Mutating a nanobody against a DUF5753 domain-containing protein

The target is a DUF5753 domain-containing protein from Streptosporangiaceae, or possibly one domain of it.

Target sequence: MGDLHPHDQNAPIIAAVERWQRDRVGVLEAAGIVLTTEGPFEALGMDPVHILRLEKPPLEIDVAIFRGGILDVTQVNRDDLSLDQKGAQVSSADELAAALDRIADC

Starting nanobody, numbered sequentially rather than by an antibody scheme: QVQLVESGGGLVQPGGSLRLSCAASGFTFIRYFDIWVRQAPGKGPEWIAYIFGMRAFFRDDSTKGRFTISRDNAKNTLYLQMTSLKPEDTALYYCARLPPFEGSKFYRGPGTQVTVSS

Backbone model:
Amino acid sequence: MGDLHPHDQNAPIIAAVERWQRDRVGVLEAAGIVLTTEGPFEALGMDPVHILRLEKPPLEIDVAIFRGGILDVTQVNRDDLSLDQKGAQVSSADELAAALDRIADC
Amino acid sequence: QVQLVESGGGLVQPGGSLRLSCAASGFTFIRYFDIWVRQAPGKGPEWIAYIFGMRAFFRDDSTKGRFTISRDNAKNTLYLQMTSLKPEDTALYYCARLPPFEGSKFYRGPGTQVTVSS
């Protein structure tokens, strides 16, 4: 699967995530944040979803990126399993970078 | 030992309603793709709706207007409320769960049959 599906509108957003990661690697390391990525999740033909995981114990934050630049941000404190969730939507690489900067500002 | 078990299927008249349940056990985290999938006779599987976090997505607007997906984290149970059922909704319905960052593991239950017929 190297080609985008006809209705996949997340490719520019995913490229922006990769660029954001590269631009921020030093800052994230200095802050003690480990970043991993996984996706696309497209089992059974569902629209592709990509997830970024930012880990700074005890916090673990998943940013799920859905079609249309829709973001679901889930933060878990692994010590007590408390959970905070919120949504956002981004329509450009700049908006995505700003959102990710805000999320990573632990 | 992860287990997913569906219930709530059956025979129903067109226009009727059913509520499907999927009980999950053996999972230790609360962040999963929780997916309802159906497979009609002679057809491939078709995802209907899924939940991740607080967001729900539907494959198309037709089912979105008739079906509601929800999850009760305290009971570790996924639900599919179906209304205005049509004969073309006849299928085996099963839930699937996909935990991110676990090597693309995919869990599913055996399914519950829904038959819409007069």
């Amino acid at each position: 699967m190297g080609d985008l599906h006809p209705h996949d509108q997340n490719a520019p957003i995913i490229a922006a995530v990769e660029r954001w990661q590269r631009d921020r690697v030093g800052v994230l390391e200095a802050a003690g944040i480990v970043l991993t990525t996984e996706g696309p999740f497209e089992a059974l033909g569902m629209d592709p979803v990509h997830i970024l995981r930012l880990e700074k114990p005890p916090l673990e934050i998943d940013v799920a990126i859905f079609r249309g630049g829709i973001l679901d941000v889930t933060q878990v404190n692994r010590d007590d399993l408390s959970l905070d969730q919120k949504g956002a939507q981004v329509s450009s690489a700049d908006e995505l970078a700003a959102a990710l900067d805000r999320i990573a500002d632990c | 030992q992860v287990q997913l078990v569906e219930s709530g299927g059956g025979l129903v008249q067109p226009g009727g309603s059913l509520r499907l349940s999927c009980a999950a056990s053996g999972f230790t985290f609360i962040r999963y793709f929780d997916i309802w999938v159906r497979q009609a006779p002679g057809k491939g599987p078709e995802w209907i709706a899924y939940i991740f976090g607080m967001r729900a997505f539907f494959r198309d607007d037709s089912t979105k207007g008739r079906f509601t997906i929800s999850r009760d984290n305290a009971k570790n149970t996924l639900y599919l409320q179906m209304t205005s059922l049509k004969p073309e909704d006849t299928a085996l319905y099963y839930c699937a769960r996909l935990p991110p960052f676990e090597g693309s593991k995919f869990y599913r239950g055996p399914g519950t049959q829904v038959t819409v017929s007069s």

Every structure and every verdict on binding here comes from prediction, not measurement.

How do R55→G in CDR2 and L98→G in CDR3 alter the way the binder recognises the target? Predicted recognition worsens, so the starting design remains the parent, the best design so far. Its R55 lies against target F66, I70 and D72 and hydrogen-bonds to the L71 backbone, while its L98 touches target F41. The mutant cannot be placed reliably, and losing either side chain could be responsible.

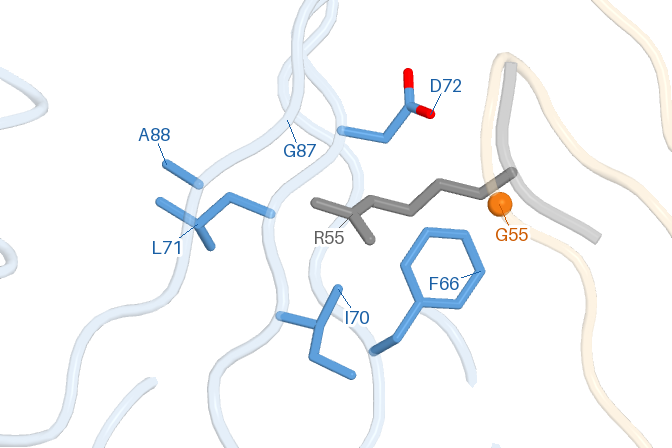
R55→G, with the old side chain in gray, the new residue in orange and target residues including F66, I70, L71 and D72 in blue. Only one of the repeated predictions is pictured each time, with dashes for its possible hydrogen bonds; only those that persist from model to model count as bonds in the text.

Does F33→E in CDR1 leave the target bound more firmly than the parent does? No, far less firmly, by prediction. Binder F33 sits among target F41, M46, V49 and I51. No dependable pose emerges for the mutant, but burying a charged carboxylate in this oily patch is probably costly.

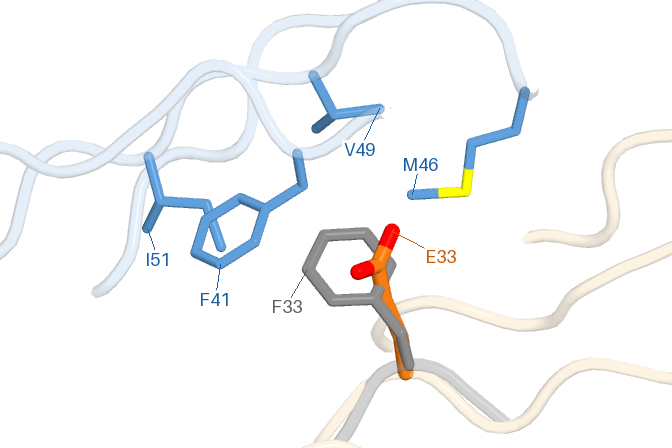
F33→E, with the variant laid onto the parent's pose beside target F41, M46, V49 and I51.

Do F33→D and the CDR2 mutation F52→Y make this a better binder? No, a far worse one is predicted. The parent's F52 rests on target I51, A64 and F66, beside the patch its F33 covers. Another acid at position 33 is the likely cause, given the previous round, though the mutant's placement is too uncertain to confirm it.

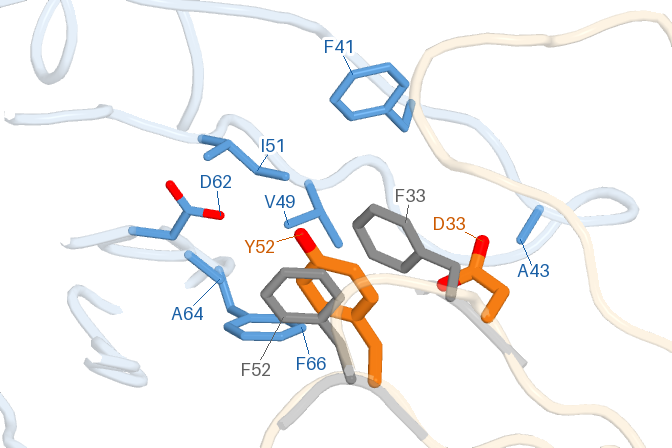
F33→D and F52→Y near target F41, V49, I51, D62, A64 and F66.

What is the expected effect of M54→Q in CDR2 and P100→K in CDR3? They are expected to diminish binding. Binder M54 touches target Q85 and makes a backbone hydrogen bond to D72, while binder P100 meets target F41 and I51. Lysine may suit those nonpolar neighbours poorly, but with two mutations and no trustworthy pose, neither can be singled out.

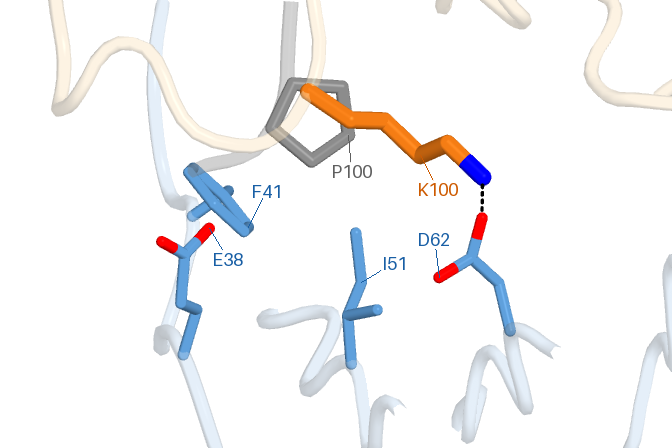
P100→K near target E38, F41, I51 and D62.

How do F33→V and L98→F alter recognition? It worsens in the prediction, and the binder's position becomes uncertain. Both original side chains touch target F41. Shrinking one and enlarging the other keeps the area hydrophobic, which suggests that shape matters here too.

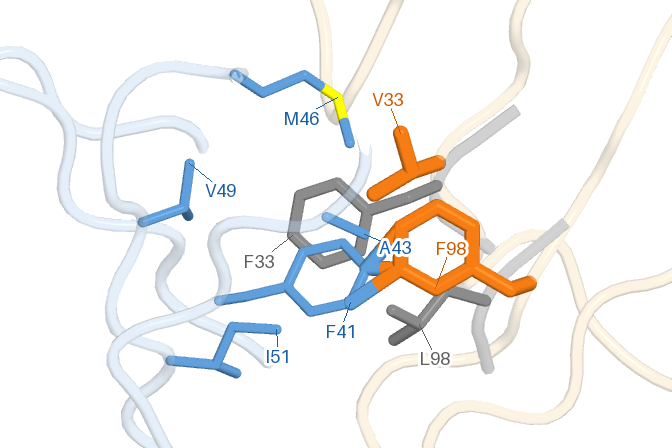
F33→V and L98→F beside target F41, A43, M46, V49 and I51.

Is the target held more firmly after F29→W in CDR1? No, it is predicted to be held about as firmly, and the mutation is not kept. Binder F29 has no consistent partner, whereas the larger tryptophan reaches target E60. Binder R31 meanwhile loses touch with target V76, perhaps offsetting the gain.

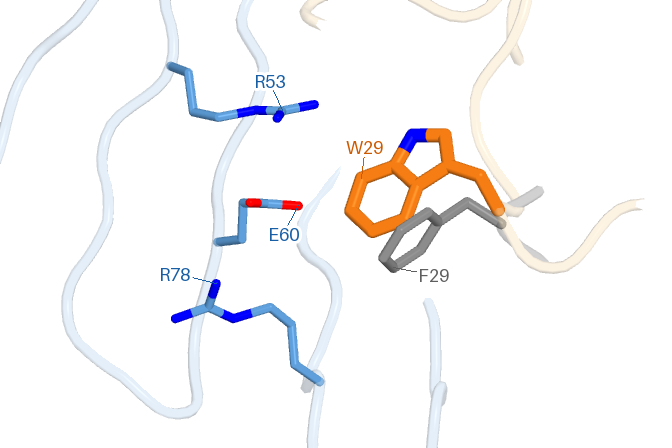
F29→W near target R53, E60 and R78.

Does G53→A in CDR2 make this a better binder? No, it is predicted to be much the same, so glycine stays. Binder G53 only grazes target D72, T74 and Q85. The added methyl settles against D72, but binder R31 loses target V76, and binder R55 loses target F66 and its bond to the L71 backbone.

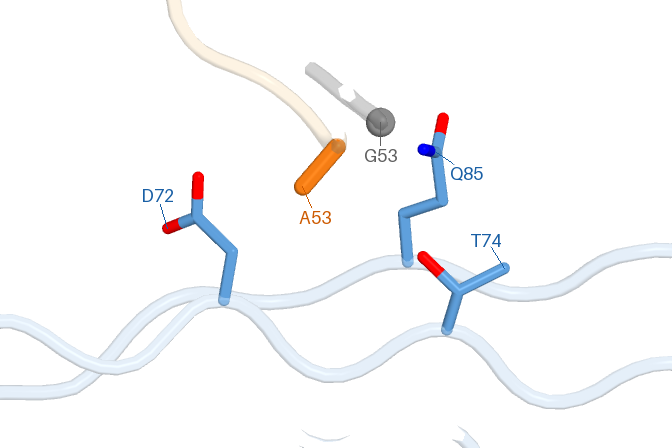
G53→A beside target D72, T74 and Q85.

What effect should F33→W and M54→R have on binding? They are expected to diminish it. Tryptophan may be too bulky for the hydrophobic patch around target F41, and arginine brings a charge where methionine lay against target Q85. The mutant yields no credible pose to distinguish these possibilities.

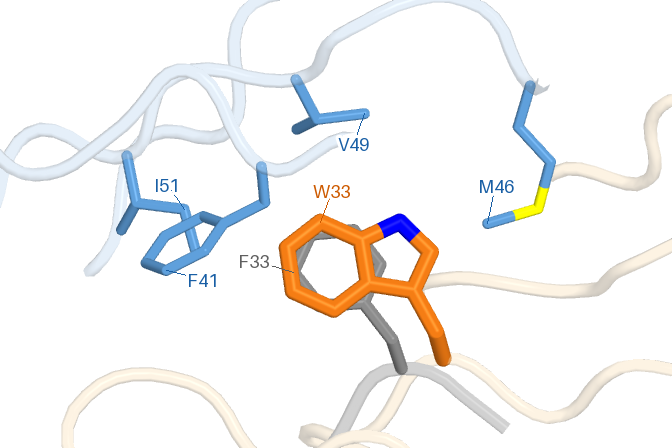
F33→W among target F41, M46, V49 and I51.

How does F57→S in CDR2 alter recognition? Predicted recognition is essentially unchanged, and the parent stands. Serine gives up the ring's contact with target F66, and binder F52 loses that partner too. Binder R55 trades its hydrogen bond to target L71 for a backbone bond to D72. A ring at position 57 therefore seems dispensable.

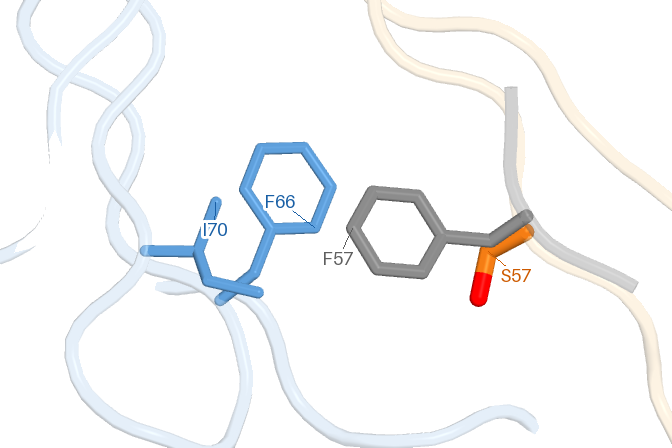
F57→S near target F66 and I70.

Does F52→Y alone leave the target bound more firmly than the parent does? Yes, more firmly according to the prediction, and this design becomes the parent. Tyrosine keeps the ring's contacts with target I51, A64 and F66, and binder I30 now reaches target V76. The hydroxyl may suit the patch's polar edge near target D62, though no hydrogen bond appears at this stage. The result also points to F33→D as the problem in the earlier pairing.

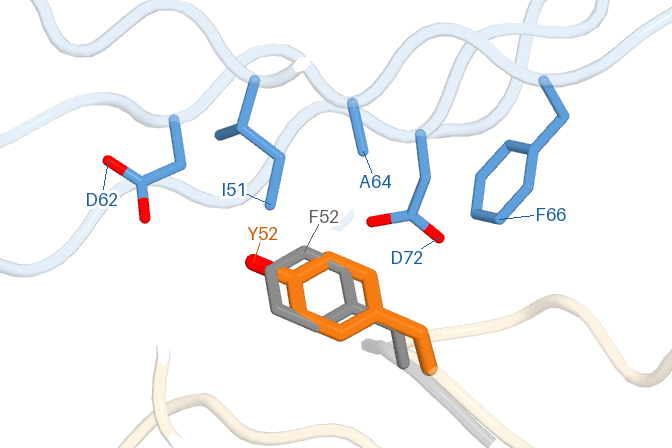
F52→Y beside target I51, D62, A64, F66 and D72.

Do M54→Y and P100→H make this a better binder? No, the prediction is a far worse one, with no reliable placement. In the parent, M54 lies along target Q85 and K86, and P100 against target F41 and I51. Aromatic rings may crowd either site, but these positions have again changed together, so their effects cannot be separated.

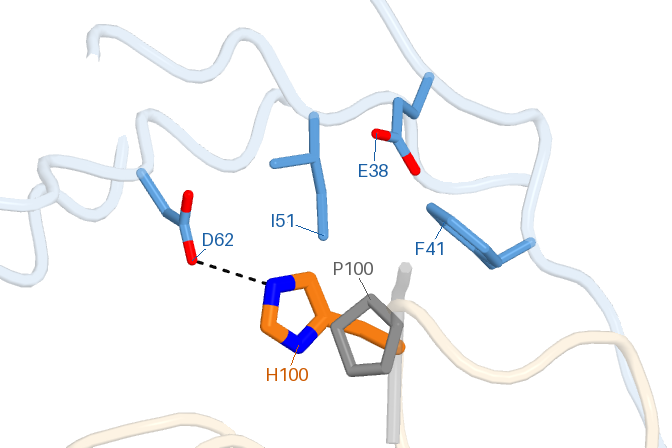
P100→H near target E38, F41, I51 and D62.

What is the expected effect of R31→K in CDR1 and Y50→L in CDR2? They are expected to diminish binding greatly. Lysine preserves the salt bridges to target E60 and D62, but loses arginine's hydrogen bond to the E60 backbone and its packing against E60, D62 and T74. Leucine keeps target M46 but not F66, and the binder's framework W47 parts from target G45. Conserving charge and hydrophobicity is apparently not enough for this pair.

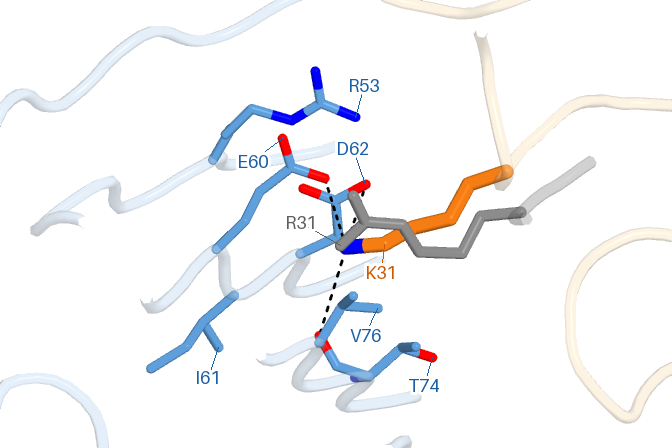
R31→K near target R53, E60, D62, T74 and V76.

How do F33→I and F57→P alter recognition? Predicted recognition improves greatly, and both join Y52 in the new parent. Each new residue actually touches less: binder I33 keeps target F41 but not V49 or I51, and binder P57 keeps target F66 but not I70. However, binder W47 and Y50 now meet target D47, with Y50 hydrogen-bonding to its backbone. The smaller side chains may let this target loop settle closer, though neither mutation can take the credit alone.

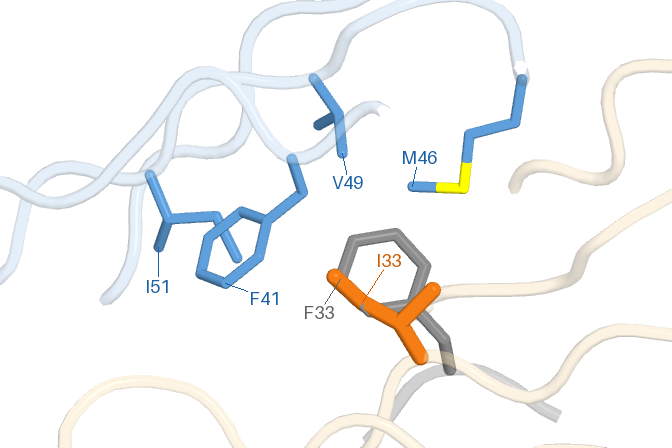
F33→I among target F41, M46, V49 and I51.

Is the target held more firmly after F101→N in CDR3? No, far less firmly in the prediction. Binder F101 spreads across target T36, T37, E38, I51 and R53, and its backbone hydrogen-bonds to E38. The mutant has no convincing pose. A small polar amide probably cannot replace the ring's broad contact with these strands.

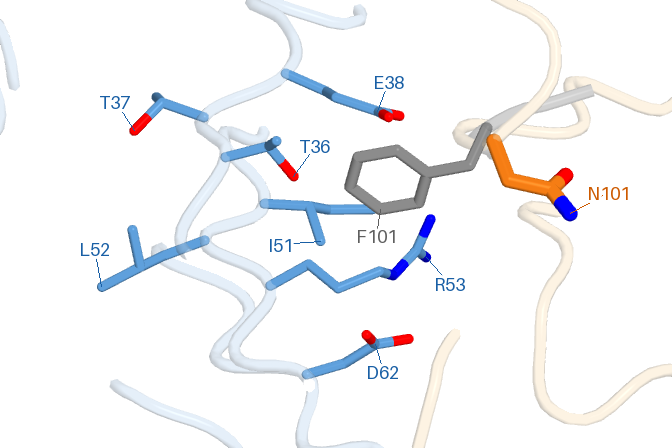
F101→N beside target T36, T37, E38, I51 and R53.

Do I33→F and Y52→F make this a better binder? No, a far worse one is predicted, and its pose is uncertain. The parent's I33 touches target F41, and its Y52 now hydrogen-bonds to target D62, which phenylalanine's side chain cannot do. Either reversal could contribute. Since binder P57 is still present, it seems unable to sustain the gains by itself.

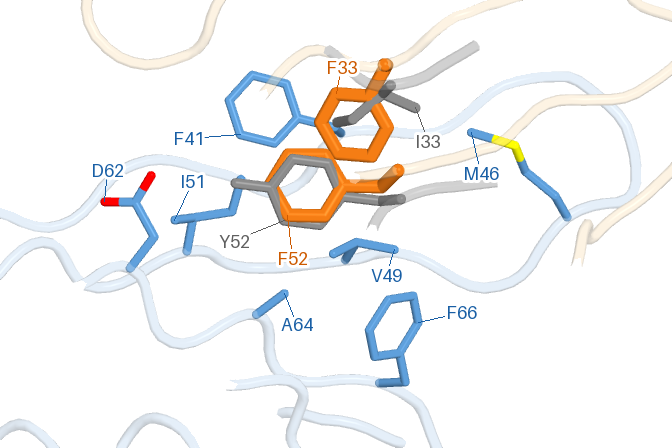
I33→F and Y52→F near target F41, M46, I51, D62 and F66.

What should M54→Y and R55→S do to binding? They are expected to diminish it sharply. The backbone hydrogen bond from binder position 54 moves from target D72 to Q85, and contact with K86 disappears. Serine still touches target D72 but lacks arginine's reach to F66, I70 and the backbones of L71 and A88. Binder W47 and Y50 also lose packing against target D47, suggesting a wider shift.

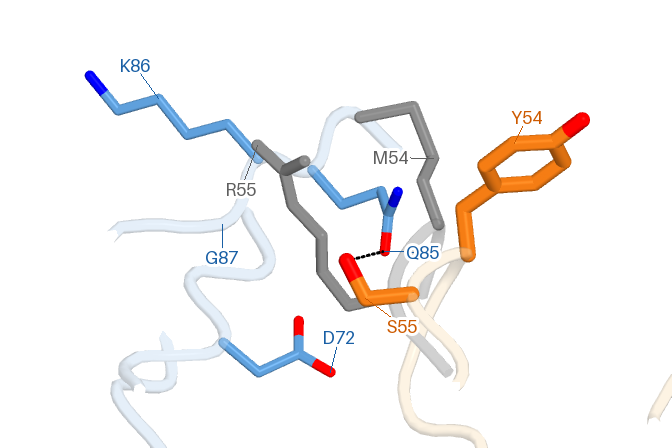
M54→Y and R55→S, with the parent laid onto the new pose, near target D72, Q85, K86 and G87.

How do G53→N and M54→E alter recognition? Modelled recognition becomes far worse. Asparagine leans on target Q85, which glycine only brushed, but glutamate keeps none of methionine's contacts, including the backbone bond to target D72. Repulsion from that aspartate may contribute. Farther away, binder I35 loses target M46, and binder P45 and W47 lose target L44.

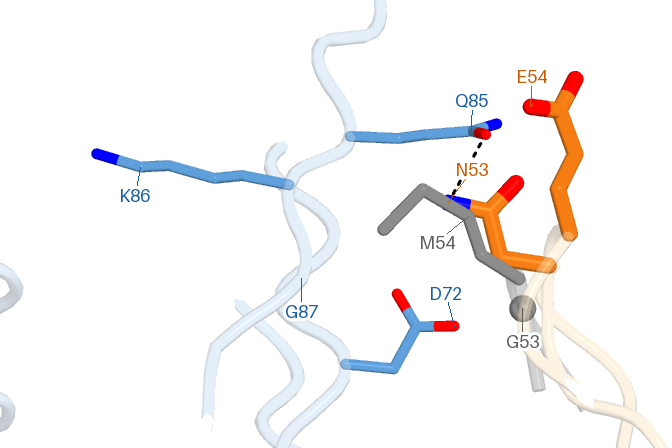
G53→N and M54→E beside target D72, Q85, K86 and G87.

Does I33→V leave the target bound more firmly than the parent does? No, the computed binding is far weaker. Valine is just one carbon smaller than the isoleucine that meets target F41, and it may underfill that space. Without a dependable mutant pose, the contacts do not explain so large a drop.

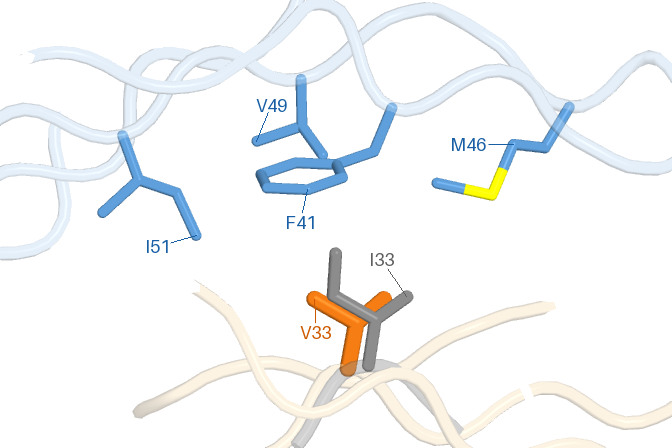
I33→V among target F41, M46, V49 and I51.

Does G53→R make this a better binder? No, it is predicted to be far worse. Where glycine skimmed target D72 and Q85, arginine forms a salt bridge with target D62, and binder R55 gains another with target D72. Yet binder Y52 loses its hydrogen bond to target D62, binder R55 its bond to target L71, and binder R31 its contact with target V76. The new charge pairs appear not to repay the disrupted fit.

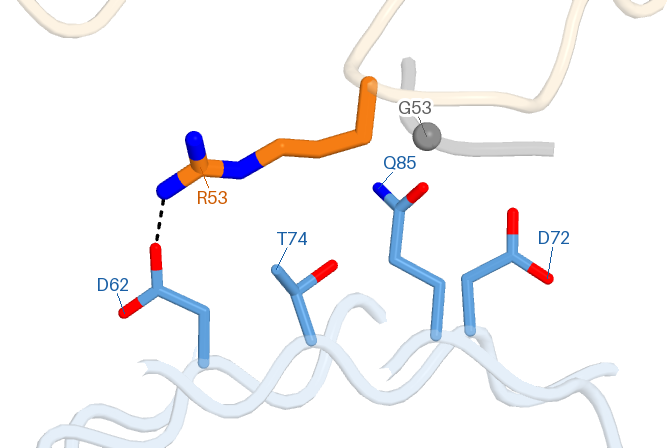
G53→R near target D62, D72, T74 and Q85.

The best design overall carries F33→I, F52→Y and F57→P. It is predicted to bind far better than the starting nanobody, with moderate confidence in the modelled interface.

Final sequence: QVQLVESGGGLVQPGGSLRLSCAASGFTFIRYIDIWVRQAPGKGPEWIAYIYGMRAPFRDDSTKGRFTISRDNAKNTLYLQMTSLKPEDTALYYCARLPPFEGSKFYRGPGTQVTVSS

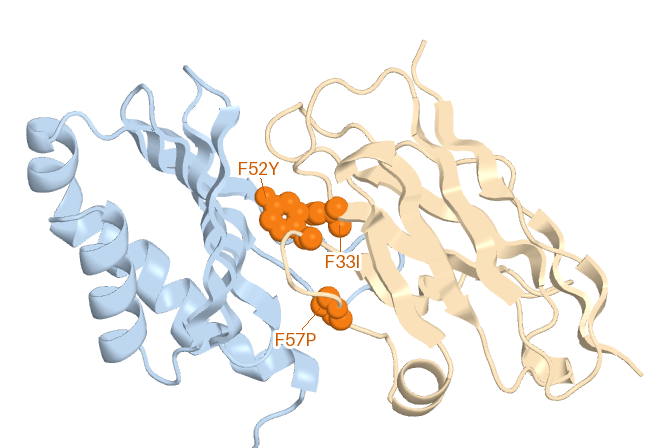
The whole final complex, with the target in pale blue, the binder in pale orange and the side chains that differ from the start as orange spheres.

Against this target, the predictions favor closely fitted nonpolar side chains over its F41, I51 and F66. On the binder, that means isoleucine at 33, adopted together with proline at 57, plus phenylalanine at 101 and a tyrosine at 52 that can also bond to target D62. Binder W47 and Y50 lay their rings along the target loop around M46 and D47. Binder R31 pairs with target E60 and D62, binder M54 and R55 hold the strands around target D72 and Q85, and binder P100 covers target F41 and I51. Support for these is less direct, since W47 is never mutated and the others change only in pairs.

The predictions disfavor an acid or valine at binder position 33, a small polar residue at 101 and arginine at 53. They also give no reward here for a new contact, even a salt bridge, that comes at the expense of existing packing and hydrogen bonds.